Mutational analysis of a nanobody designed against cytochrome c4

The nanobody covered a surface of cytochrome c4, from Pseudomonadota, formed by two helical segments and nearby loops. The helices presented mostly small and aliphatic side chains, while the loops supplied a tryptophan and several polar groups.

Target sequence: MKNFLIALLLLGFLTSSTAGTPAKTALCAACHGQQGQSTNPEWPSLAGQHASYLIKQLQDFQQAKTRNALTMTGLSSSLSETEIKELAEFYARQHLPKGSTPEKYLKRGELLYRGGDFAKHITACIACHGPQGTGNAQAGFPVLTGQHAQYTIQQLQAFKDGKRSNDLNSIMRDISARMSQEDMEAVAYYVQGLH

Starting design: EVKLVESGGGLVQPGGSLRLSCAASGSLSSFVLIGWYRQTPGKQRDLVADIFAAGELLYGDSVKGRFTISRDNTKNTVYLQMNSLKPEDTAVYYCYGLANSPKEYWGQGTQVTVSS

Co-folded model of the target and the binder:
């Protein structure tokens, strides 16, 4: 009887070890990287992003009303609620990506991120996303830290054009509507270098 | 530039089968994923089936168990075997490829009509 109980405990431990990485991460890794650190600047890193934000984005892709991207809508439609939560929690536990800010964007990007632009009525990004870009999970403000600049530019443009409208109370649409292409580039490259 | 050319569409009775082919002008290994989407008039394109570079398969819920995606890397061709066809499967079927460069590639589409 003593040896039988020890064998059962070892079996339980081994099964716990193998359950740490959701099986469907294999579908995500092709674009977002094995641990959610994307190497393609047009595809976002997921590593270190708030789980609640990832859950909402996957659900919004599934509905294809306020956020739509062909590949993500198709992929997310195959996910159950449980799988969405497991994937989101897995990526939220990963280490934040690290990037850099090219010198040409540093001055304008920092001014926009930390102070906004009074003359253009651009609200400072730091007010919602924080001094290091870590956002606020409860408020629904995503992590921006280390995110690819090209992805960030695309999302700001999509908000500005109304192609992405899953922002609460139109807040990102209103902010992005006041930004020039140059403003979007400067702040996007600035957040890429946050750490 | 890679081109994707579909073939095999047509008219079929409910319960019938069709096999779609998508010939790529370049290596299939250049794609992160390649597969099939379909569109009915007035609707967005919906996932039918994808095959990822590592061999993972993804099916839309409405086609699971009836459709099978496969590829032949030596012929640079992706196939969609469509069995137990229903009127609801009537659509234009598009071959789709996503490359890591990144670029999206679409075929011209092939009509599948399921009608008695």
């Amino acid at each position: 009887m003593k040896n039988f109980l020890i064998a059962l405990l070892l079996l339980g431990f081994l099964t716990s070890s193998t359950a740490g990485t959701p099986a469907k991460t294999a579908l995500c890794a092709a674009c977002h990287g094995q641990q959610g650190q994307s190497t393609n600047p047009e595809w976002p890193s997921l590593a270190g992003q708030h789980a609640s934000y990832l859950i909402k984005q996957l659900q919004d892709f599934q509905q294809a009303k306020t956020r739509n991207a062909l590949t993500m809508t198709g992929l997310s439609s195959s996910l159950s609620e449980t799988e969405i939560k497991e994937l989101a929690e897995f990526y939220a536990r990963q280490h934040l990506p690290k990037g850099s800010t090219p010198e040409k964007y540093l001055k304008r990007g920092e001014l926009l991120y930390r102070g906004g632009d009074f003359a253009k009525h651009i609200t400072a990004c730091i007010a919602c996303h924080g001094p290091q870009g870590t956002g606020n999970a409860q408020a629904g403000f995503p992590v921006l830290t280390g995110q690819h600049a090209q992805y960030t530019i695309q999302q700001l443009q999509a908000f500005k054009d109304g192609k992405r409208s899953n922002d609460l109370n139109s807040i990102m649409r209103d902010i992005s509507a006041r930004m020039s292409q140059e403003d979007m580039e400067a702040v996007a490259y600035y957040v890429q270098g946050l750490h | 530039e890679v081109k994707l050319v579909e073939s095999g569409g047509g008219l079929v009775q409910p319960g019938g089968s069709l096999r779609l082919s998508c010939a790529a002008s370049g290596s299939l290994s250049s794609f992160v994923l390649i597969g099939w989407y379909r569109q009915t008039p007035g609707k967005q394109r919906d996932l039918v089936a994808d095959i990822f570079a590592a061999g993972e398969l993804l099916y839309g819920d409405s086609v699971k168990g009836r459709f099978t995606i496969s590829r032949d890397n030596t012929k640079n061709t992706v196939y969609l075997q469509m069995n137990s066809l229903k009127p609801e499967d009537t659509a234009v079927y598009y071959c789709y490829g996503l490359a890591n460069s990144p670029k999206e590639y679409w075929g011209q589409g092939t009509q599948v009509t399921v009608s008695s």

All structures and all gains or losses in binding were computed, and none was measured. Residues are numbered sequentially along each chain, not by an antibody scheme.

At the start, the binder's CDR2 lay against target Ala26, Leu27, Leu75 and Ser78. CDR1 met Ala30 and Trp43, and CDR3 reached Asn40, Glu42, Trp43, Leu70 and Thr71. The framework contacted target Asn68, Leu70 and Gly74. Each variant was made from, and compared with, the best design so far.

1. Tyr96Phe + Leu98Pro, both in CDR3, lowered predicted affinity sharply. Binder Tyr96 had rested on target Leu70 and hydrogen-bonded to Thr71, while binder Leu98 lay against Trp43. The variant could not be placed reliably on the target. Phenylalanine lacks the hydroxyl for that bond, and proline shortens the side chain and constrains the backbone, so either may have been responsible.

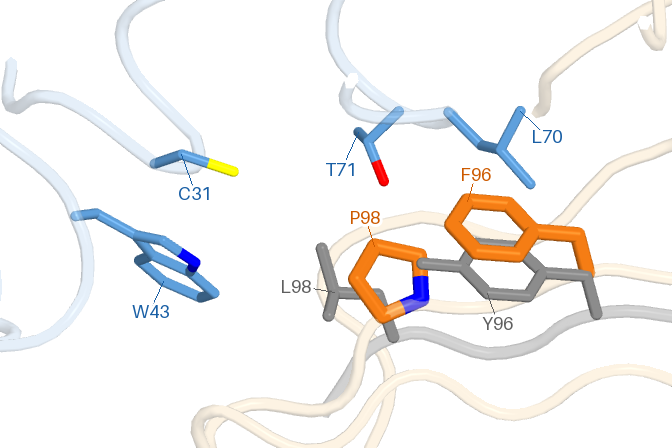
Tyr96Phe + Leu98Pro near target Cys31, Trp43, Leu70 and Thr71, with old side chains in gray, new ones in orange and target residues in blue. In every panel, a dashed line is a polar contact in that particular model; only those that persist from model to model count as bonds in the text.

2. Leu33Val + Glu56Asp gave a poorer predicted binder. Leu33 in CDR1 had only grazed target Thr71, whereas Glu56 in CDR2 had lain against Ala26 and Leu27. No dependable complex emerged. Aspartate would bring its charge closer to the backbone and offer less carbon to this nonpolar patch, although its effect was not separated from that of the valine.

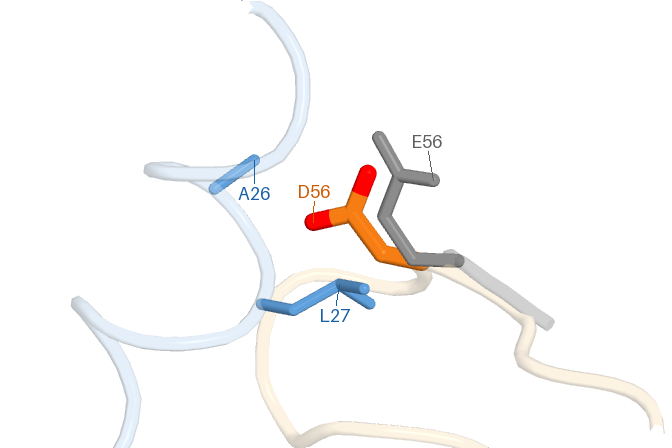
Glu56Asp beside target Ala26 and Leu27.

3. Phe52Tyr + Tyr59Leu + Asn100Pro was predicted to diminish binding. In CDR2, Phe52 had contacted target Leu27 and Tyr59 had brushed Ser78; in CDR3, the backbone of Asn100 had hydrogen-bonded to target Asn40. The new binding geometry was uncertain. An added hydroxyl may suit a leucine neighbour poorly, and proline could disturb the backbone bond, but neither idea was tested alone.

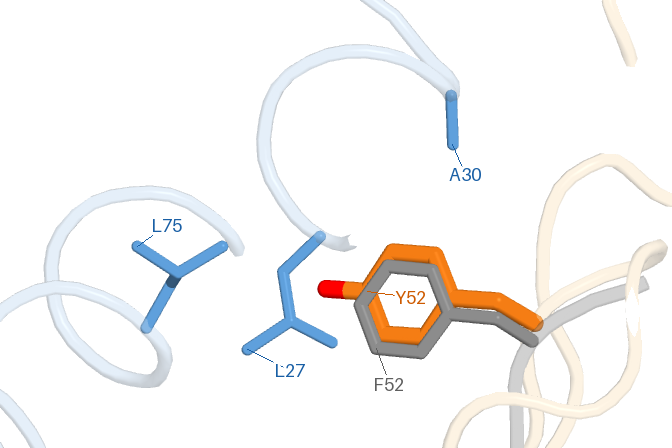
Phe52Tyr with target Leu27, Ala30 and Leu75.

4. Leu58Tyr + Tyr96Arg raised predicted affinity and became the best design so far. In CDR2, Leu58 had made only packing contacts, with target Leu75 and Ser78. Tyr58 lay against Leu27 and Leu75 and formed hydrogen bonds to Ser77, Ser78 and the backbone of Gly74. In CDR3, Arg96 kept the bond to target Thr71 but gave up the contact with Leu70. Elsewhere, binder Leu47 gained target Leu75, binder Phe52 gained Ala30, and binder Pro102 lost Asn40. Tyrosine plausibly suited its site by offering a ring to the leucines and a hydroxyl to the polar groups, though the gain belonged to the pair of mutations.

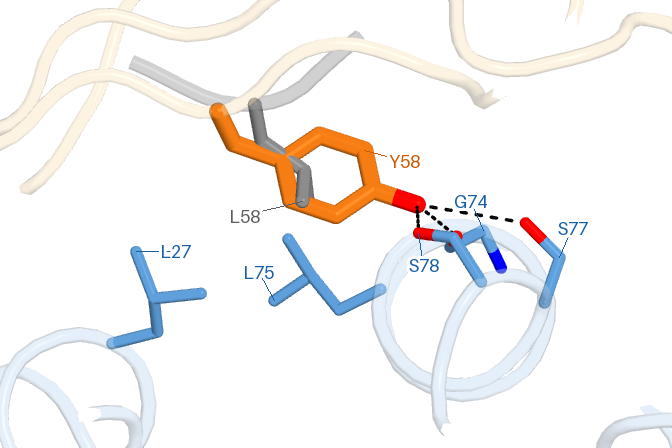
Leu58Tyr among target Leu27, Gly74, Leu75, Ser77 and Ser78.

5. Arg96Lys + Ala99Asn, in CDR3, was predicted to be strongly deleterious. Arg96 had hydrogen-bonded to target Thr71, and Ala99 had been at the fringe of Trp43. The model found no convincing placement for the variant. Lysine preserves the charge but lacks the reach and multiple donor nitrogens of arginine, which may have mattered, as may the added bulk at position 99.

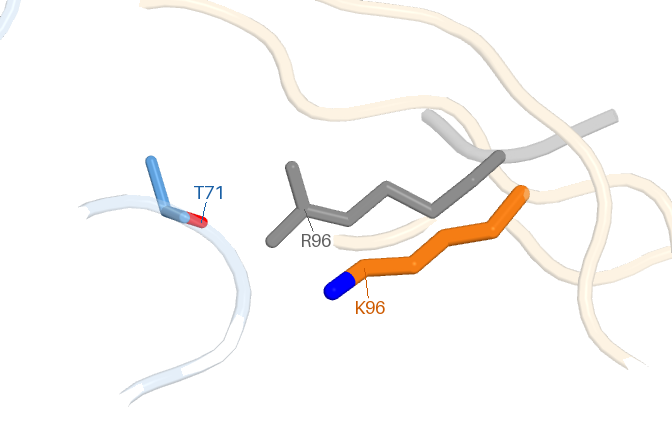
Arg96Lys next to target Thr71.

6. Asn100Thr alone caused a large fall in predicted affinity. This CDR3 residue had bonded to target Asn40 through its backbone, which threonine could in principle also do, so the contacts did not explain the loss of a well-defined complex. Threonine, like the proline tried earlier, may disfavor a loop shape that asparagine allows.

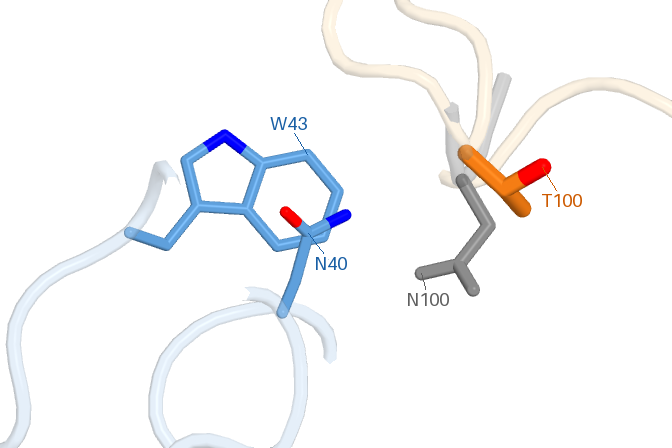
Asn100Thr near target Asn40 and Trp43.

7. With Tyr58Arg, the design was a much poorer predicted binder. Tyr58 had joined contacts on target Leu27 and Leu75 to hydrogen bonds with Gly74, Ser77 and Ser78, and no reliable arrangement was found without it. Arginine can donate hydrogen bonds, but a flexible, charged chain probably fitted the two leucines badly. As a single mutation, this result showed directly that the prediction was sensitive to position 58.

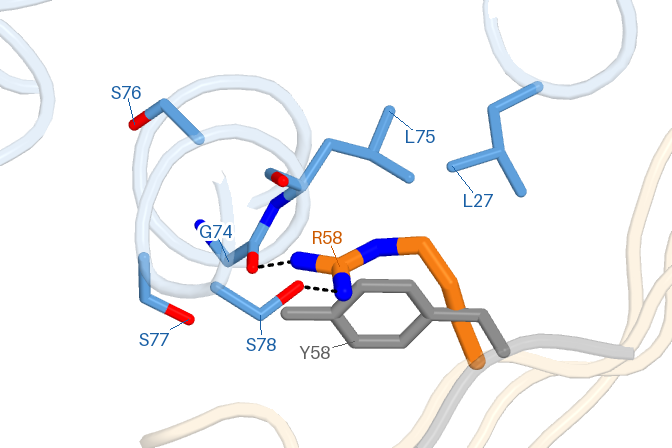
Tyr58Arg with target Leu27, Gly74, Leu75, Ser76, Ser77 and Ser78.

8. Tyr58Asn + Ala99Arg + Pro102Leu was predicted to diminish binding greatly. Besides replacing the CDR2 tyrosine, it altered two CDR3 residues: Ala99, marginally in contact with target Trp43, and Pro102, which had rested on Glu42 and Trp43. The variant's position on the target was unresolved. Asparagine was probably too short and polar to cover the leucines and reach the serines, but the CDR3 mutations may also have contributed.

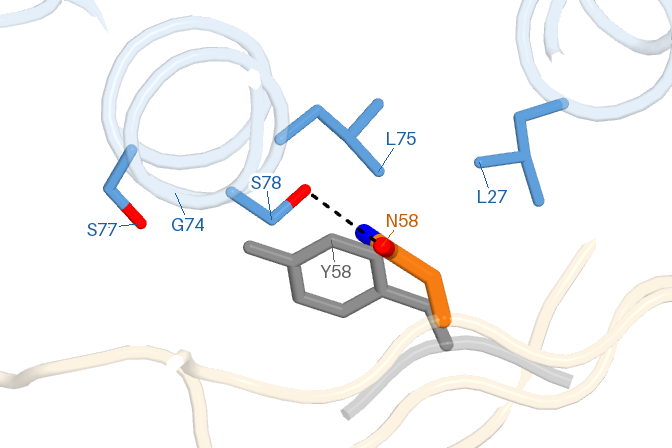
Tyr58Asn among target Leu27, Gly74, Leu75, Ser77 and Ser78.

9. Predicted affinity fell steeply with Val32Tyr + Leu98Ile. Val32 in CDR1 had contacted target Ala30 and Trp43, and Leu98 in CDR3 had met the same tryptophan. No trustworthy complex was obtained. A large ring at position 32 may have crowded this site, or the shifted branch of isoleucine may have spoiled the fit against the indole.

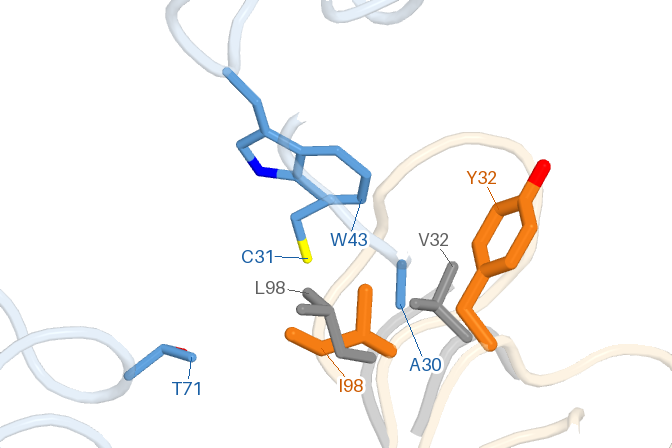
Val32Tyr + Leu98Ile, overlaid on the earlier design's pose, with target Ala30, Cys31, Trp43 and Thr71.

10. Leu28Ile + Phe52Ile + Glu56Thr was predicted to boost binding greatly, and all three mutations were carried forward. Position 28 in CDR1 had no persistent target contact before or after. In CDR2, Phe52 had by then been touching target Leu27, Ala30 and Leu75, whereas Ile52 touched only Leu27. Thr56 kept the contact that Glu56 had made with Ala26, and binder Tyr58 now also packed against target Ser78. These contacts did not readily explain so large a gain. Compact, uncharged side chains may have let CDR2 settle better on the nonpolar helix, but no single mutation could be credited.

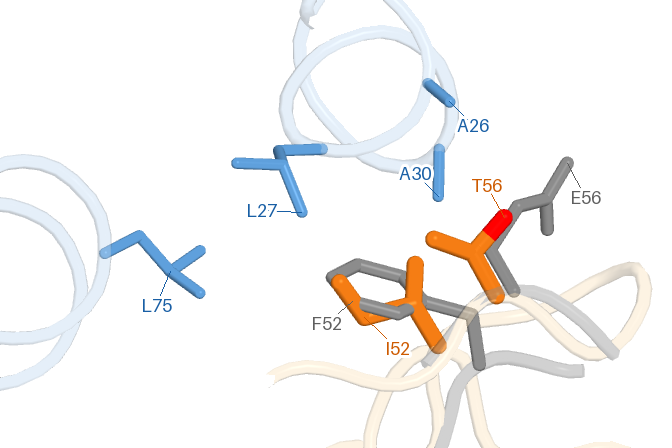
Phe52Ile + Glu56Thr beside target Ala26, Leu27, Ala30 and Leu75.

11. Pro102Asn was predicted to be beneficial, and this variant became the best design so far. The CDR3 proline had lain against target Glu42 and Trp43 without hydrogen bonding. Asparagine retained both contacts and added a hydrogen bond to each residue, while binder Val32 gained a contact with target Cys31. Its amide can both donate and accept, and it restores a backbone NH, so the improvement probably came from satisfying polar groups on this target loop.

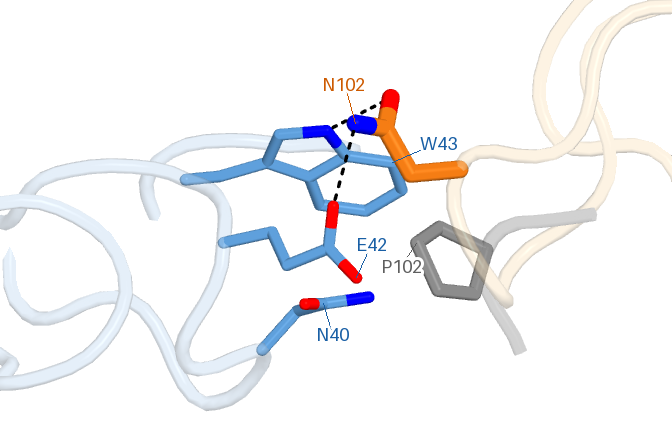
Pro102Asn with target Asn40, Glu42 and Trp43.

12. Leu98Trp + Ser101Pro, in CDR3, made a far poorer predicted binder. Leu98 had sat against target Trp43, and Ser101 had only skimmed Asn40 and Glu42. The binding mode became uncertain. Tryptophan may have been too large, or proline may have distorted the loop between the hydrogen-bonding binder residues Asn100 and Asn102.

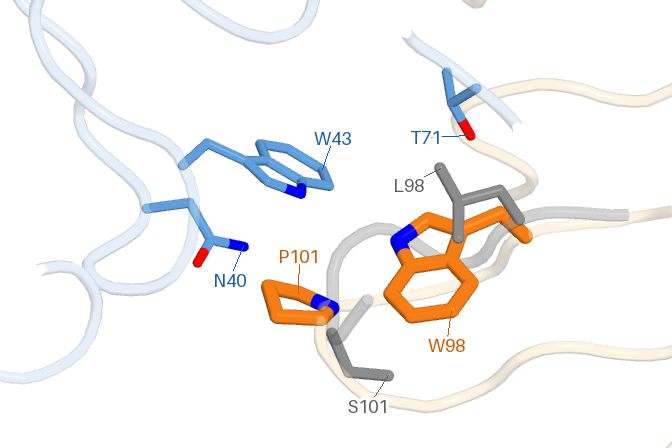
Leu98Trp + Ser101Pro, superposed on the earlier design's pose, near target Asn40, Trp43 and Thr71.

13. Tyr58Thr + Arg96Thr brought a large drop in predicted affinity. Tyr58 had been contacting target Leu27, Leu75 and Ser78 and bonding to Gly74 and Ser77; Arg96 had bonded to Thr71. The variant had no well-supported placement. Threonine can form hydrogen bonds, but it was probably too short to reach these partners from one or both positions.

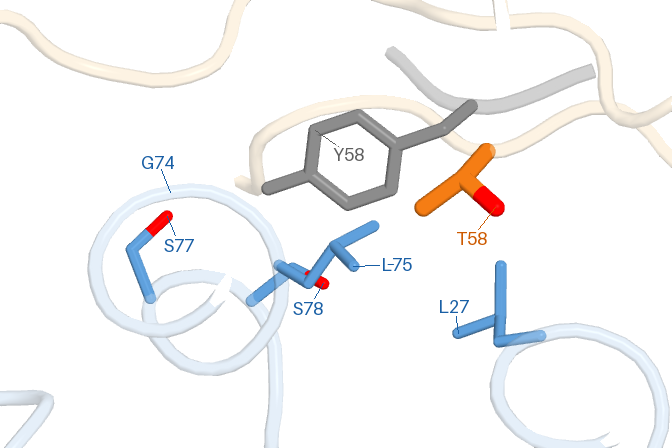
Tyr58Thr among target Leu27, Gly74, Leu75, Ser77 and Ser78.

14. Tyr58Ser + Ser101Asn was predicted to be highly deleterious. It removed the ring from between target Leu27 and Leu75 and enlarged a CDR3 residue at the edge of Asn40 and Glu42. The complex could not be modelled with confidence. Serine keeps a hydroxyl without the ring that positions it, a likely cost, although the second mutation was not excluded.

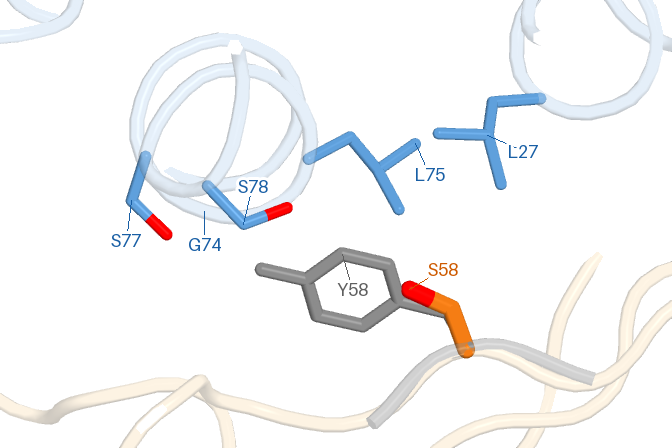
Tyr58Ser, overlaid on the earlier design's pose, with target Leu27, Gly74, Leu75, Ser77 and Ser78.

15. Tyr58Trp + Arg96Lys was predicted to diminish binding severely. The replaced residues had supplied the hydrogen bonds to target Gly74, Ser77 and Thr71, and no credible geometry was found for their substitutes. Tryptophan is aromatic but bulkier and lacks the hydroxyl. Lysine at position 96 had also been part of variant 5, so the ring change could not be blamed alone.

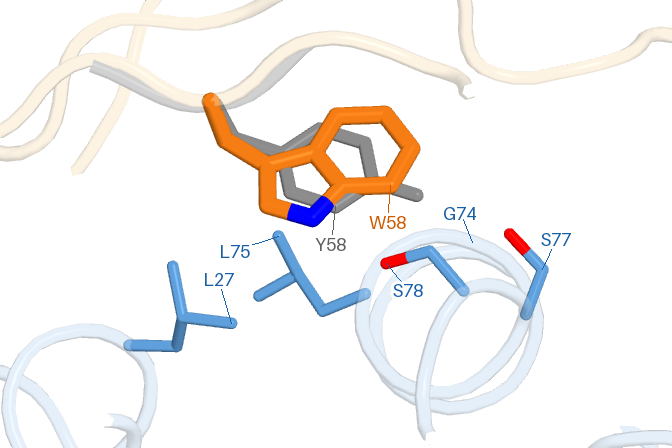
Tyr58Trp, superposed on the earlier design's pose, with target Leu27, Gly74, Leu75, Ser77 and Ser78.

16. For Val32Phe + Tyr58Thr + Asn102Leu, predicted affinity fell substantially. Val32 had nestled against target Ala30, Cys31 and Trp43, Tyr58 had bridged the two helices, and Asn102 had bonded to Glu42 and Trp43. The variant could not be positioned with any certainty. Crowding at position 32, lost reach at 58 and loss of the amide at 102 were all plausible causes.

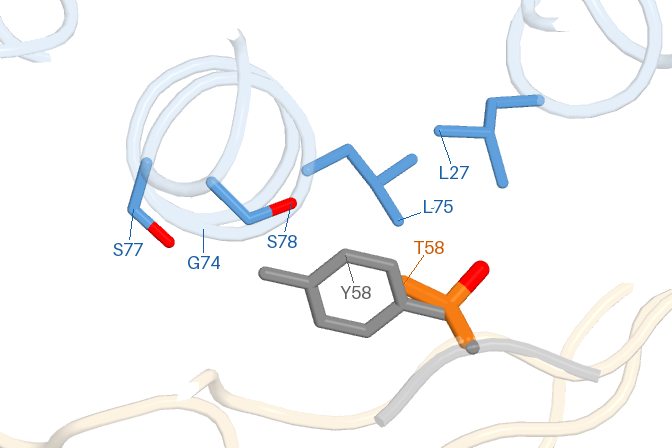
Tyr58Thr, laid onto the earlier design's pose, among target Leu27, Gly74, Leu75, Ser77 and Ser78.

The best design overall was variant 11, carrying Leu28Ile + Phe52Ile + Glu56Thr + Leu58Tyr + Tyr96Arg + Pro102Asn. It was a far better predicted binder than the starting design, and its interface was modelled with confidence.

Final design: EVKLVESGGGLVQPGGSLRLSCAASGSISSFVLIGWYRQTPGKQRDLVADIIAAGTLYYGDSVKGRFTISRDNTKNTVYLQMNSLKPEDTAVYYCRGLANSNKEYWGQGTQVTVSS

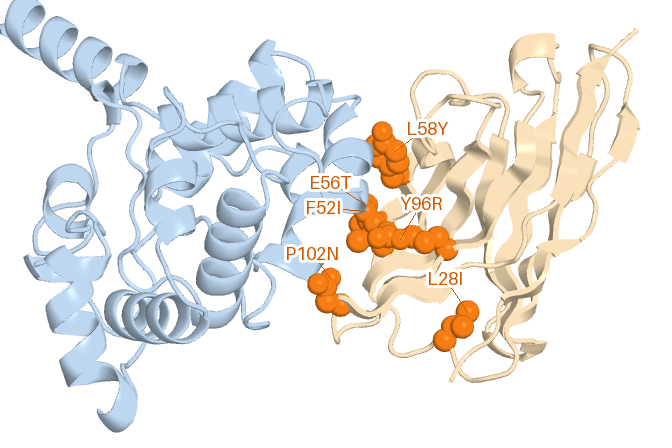
The whole final complex, with the target in pale blue, the binder in pale orange and side chains that differ from the start as orange spheres.

On this target, the predictions favored nonpolar packing bordered by well-placed hydrogen bonds. In CDR2, they favored tyrosine at position 58, spanning target Leu27 and Leu75 and bonding to Gly74 and Ser77, together with compact Ile52 and Thr56 against Leu27 and Ala26. Around target Trp43, they favored aliphatic Val32 and Leu98, with Asn100 and Asn102 bonding to the Asn40–Trp43 loop. Position 96 appeared to need a long hydrogen-bond donor for target Thr71, with arginine in the best design. The framework, never mutated, completed the interface: Tyr37 and Trp106 on target Leu70, Gln44 bonded to Asn68, Leu47 on Gly74 and Leu75, and Asp61 on Ser78.

The clearest mutations to avoid were Tyr58Arg and Asn100Thr, each predicted to be strongly deleterious alone. On weaker evidence from combined mutations, the predictions also disfavored small polar residues or tryptophan at 58, aromatic rings at 32, lysine, threonine or phenylalanine at 96, any tested replacement of Leu98, leucine at 102 and new prolines in CDR3.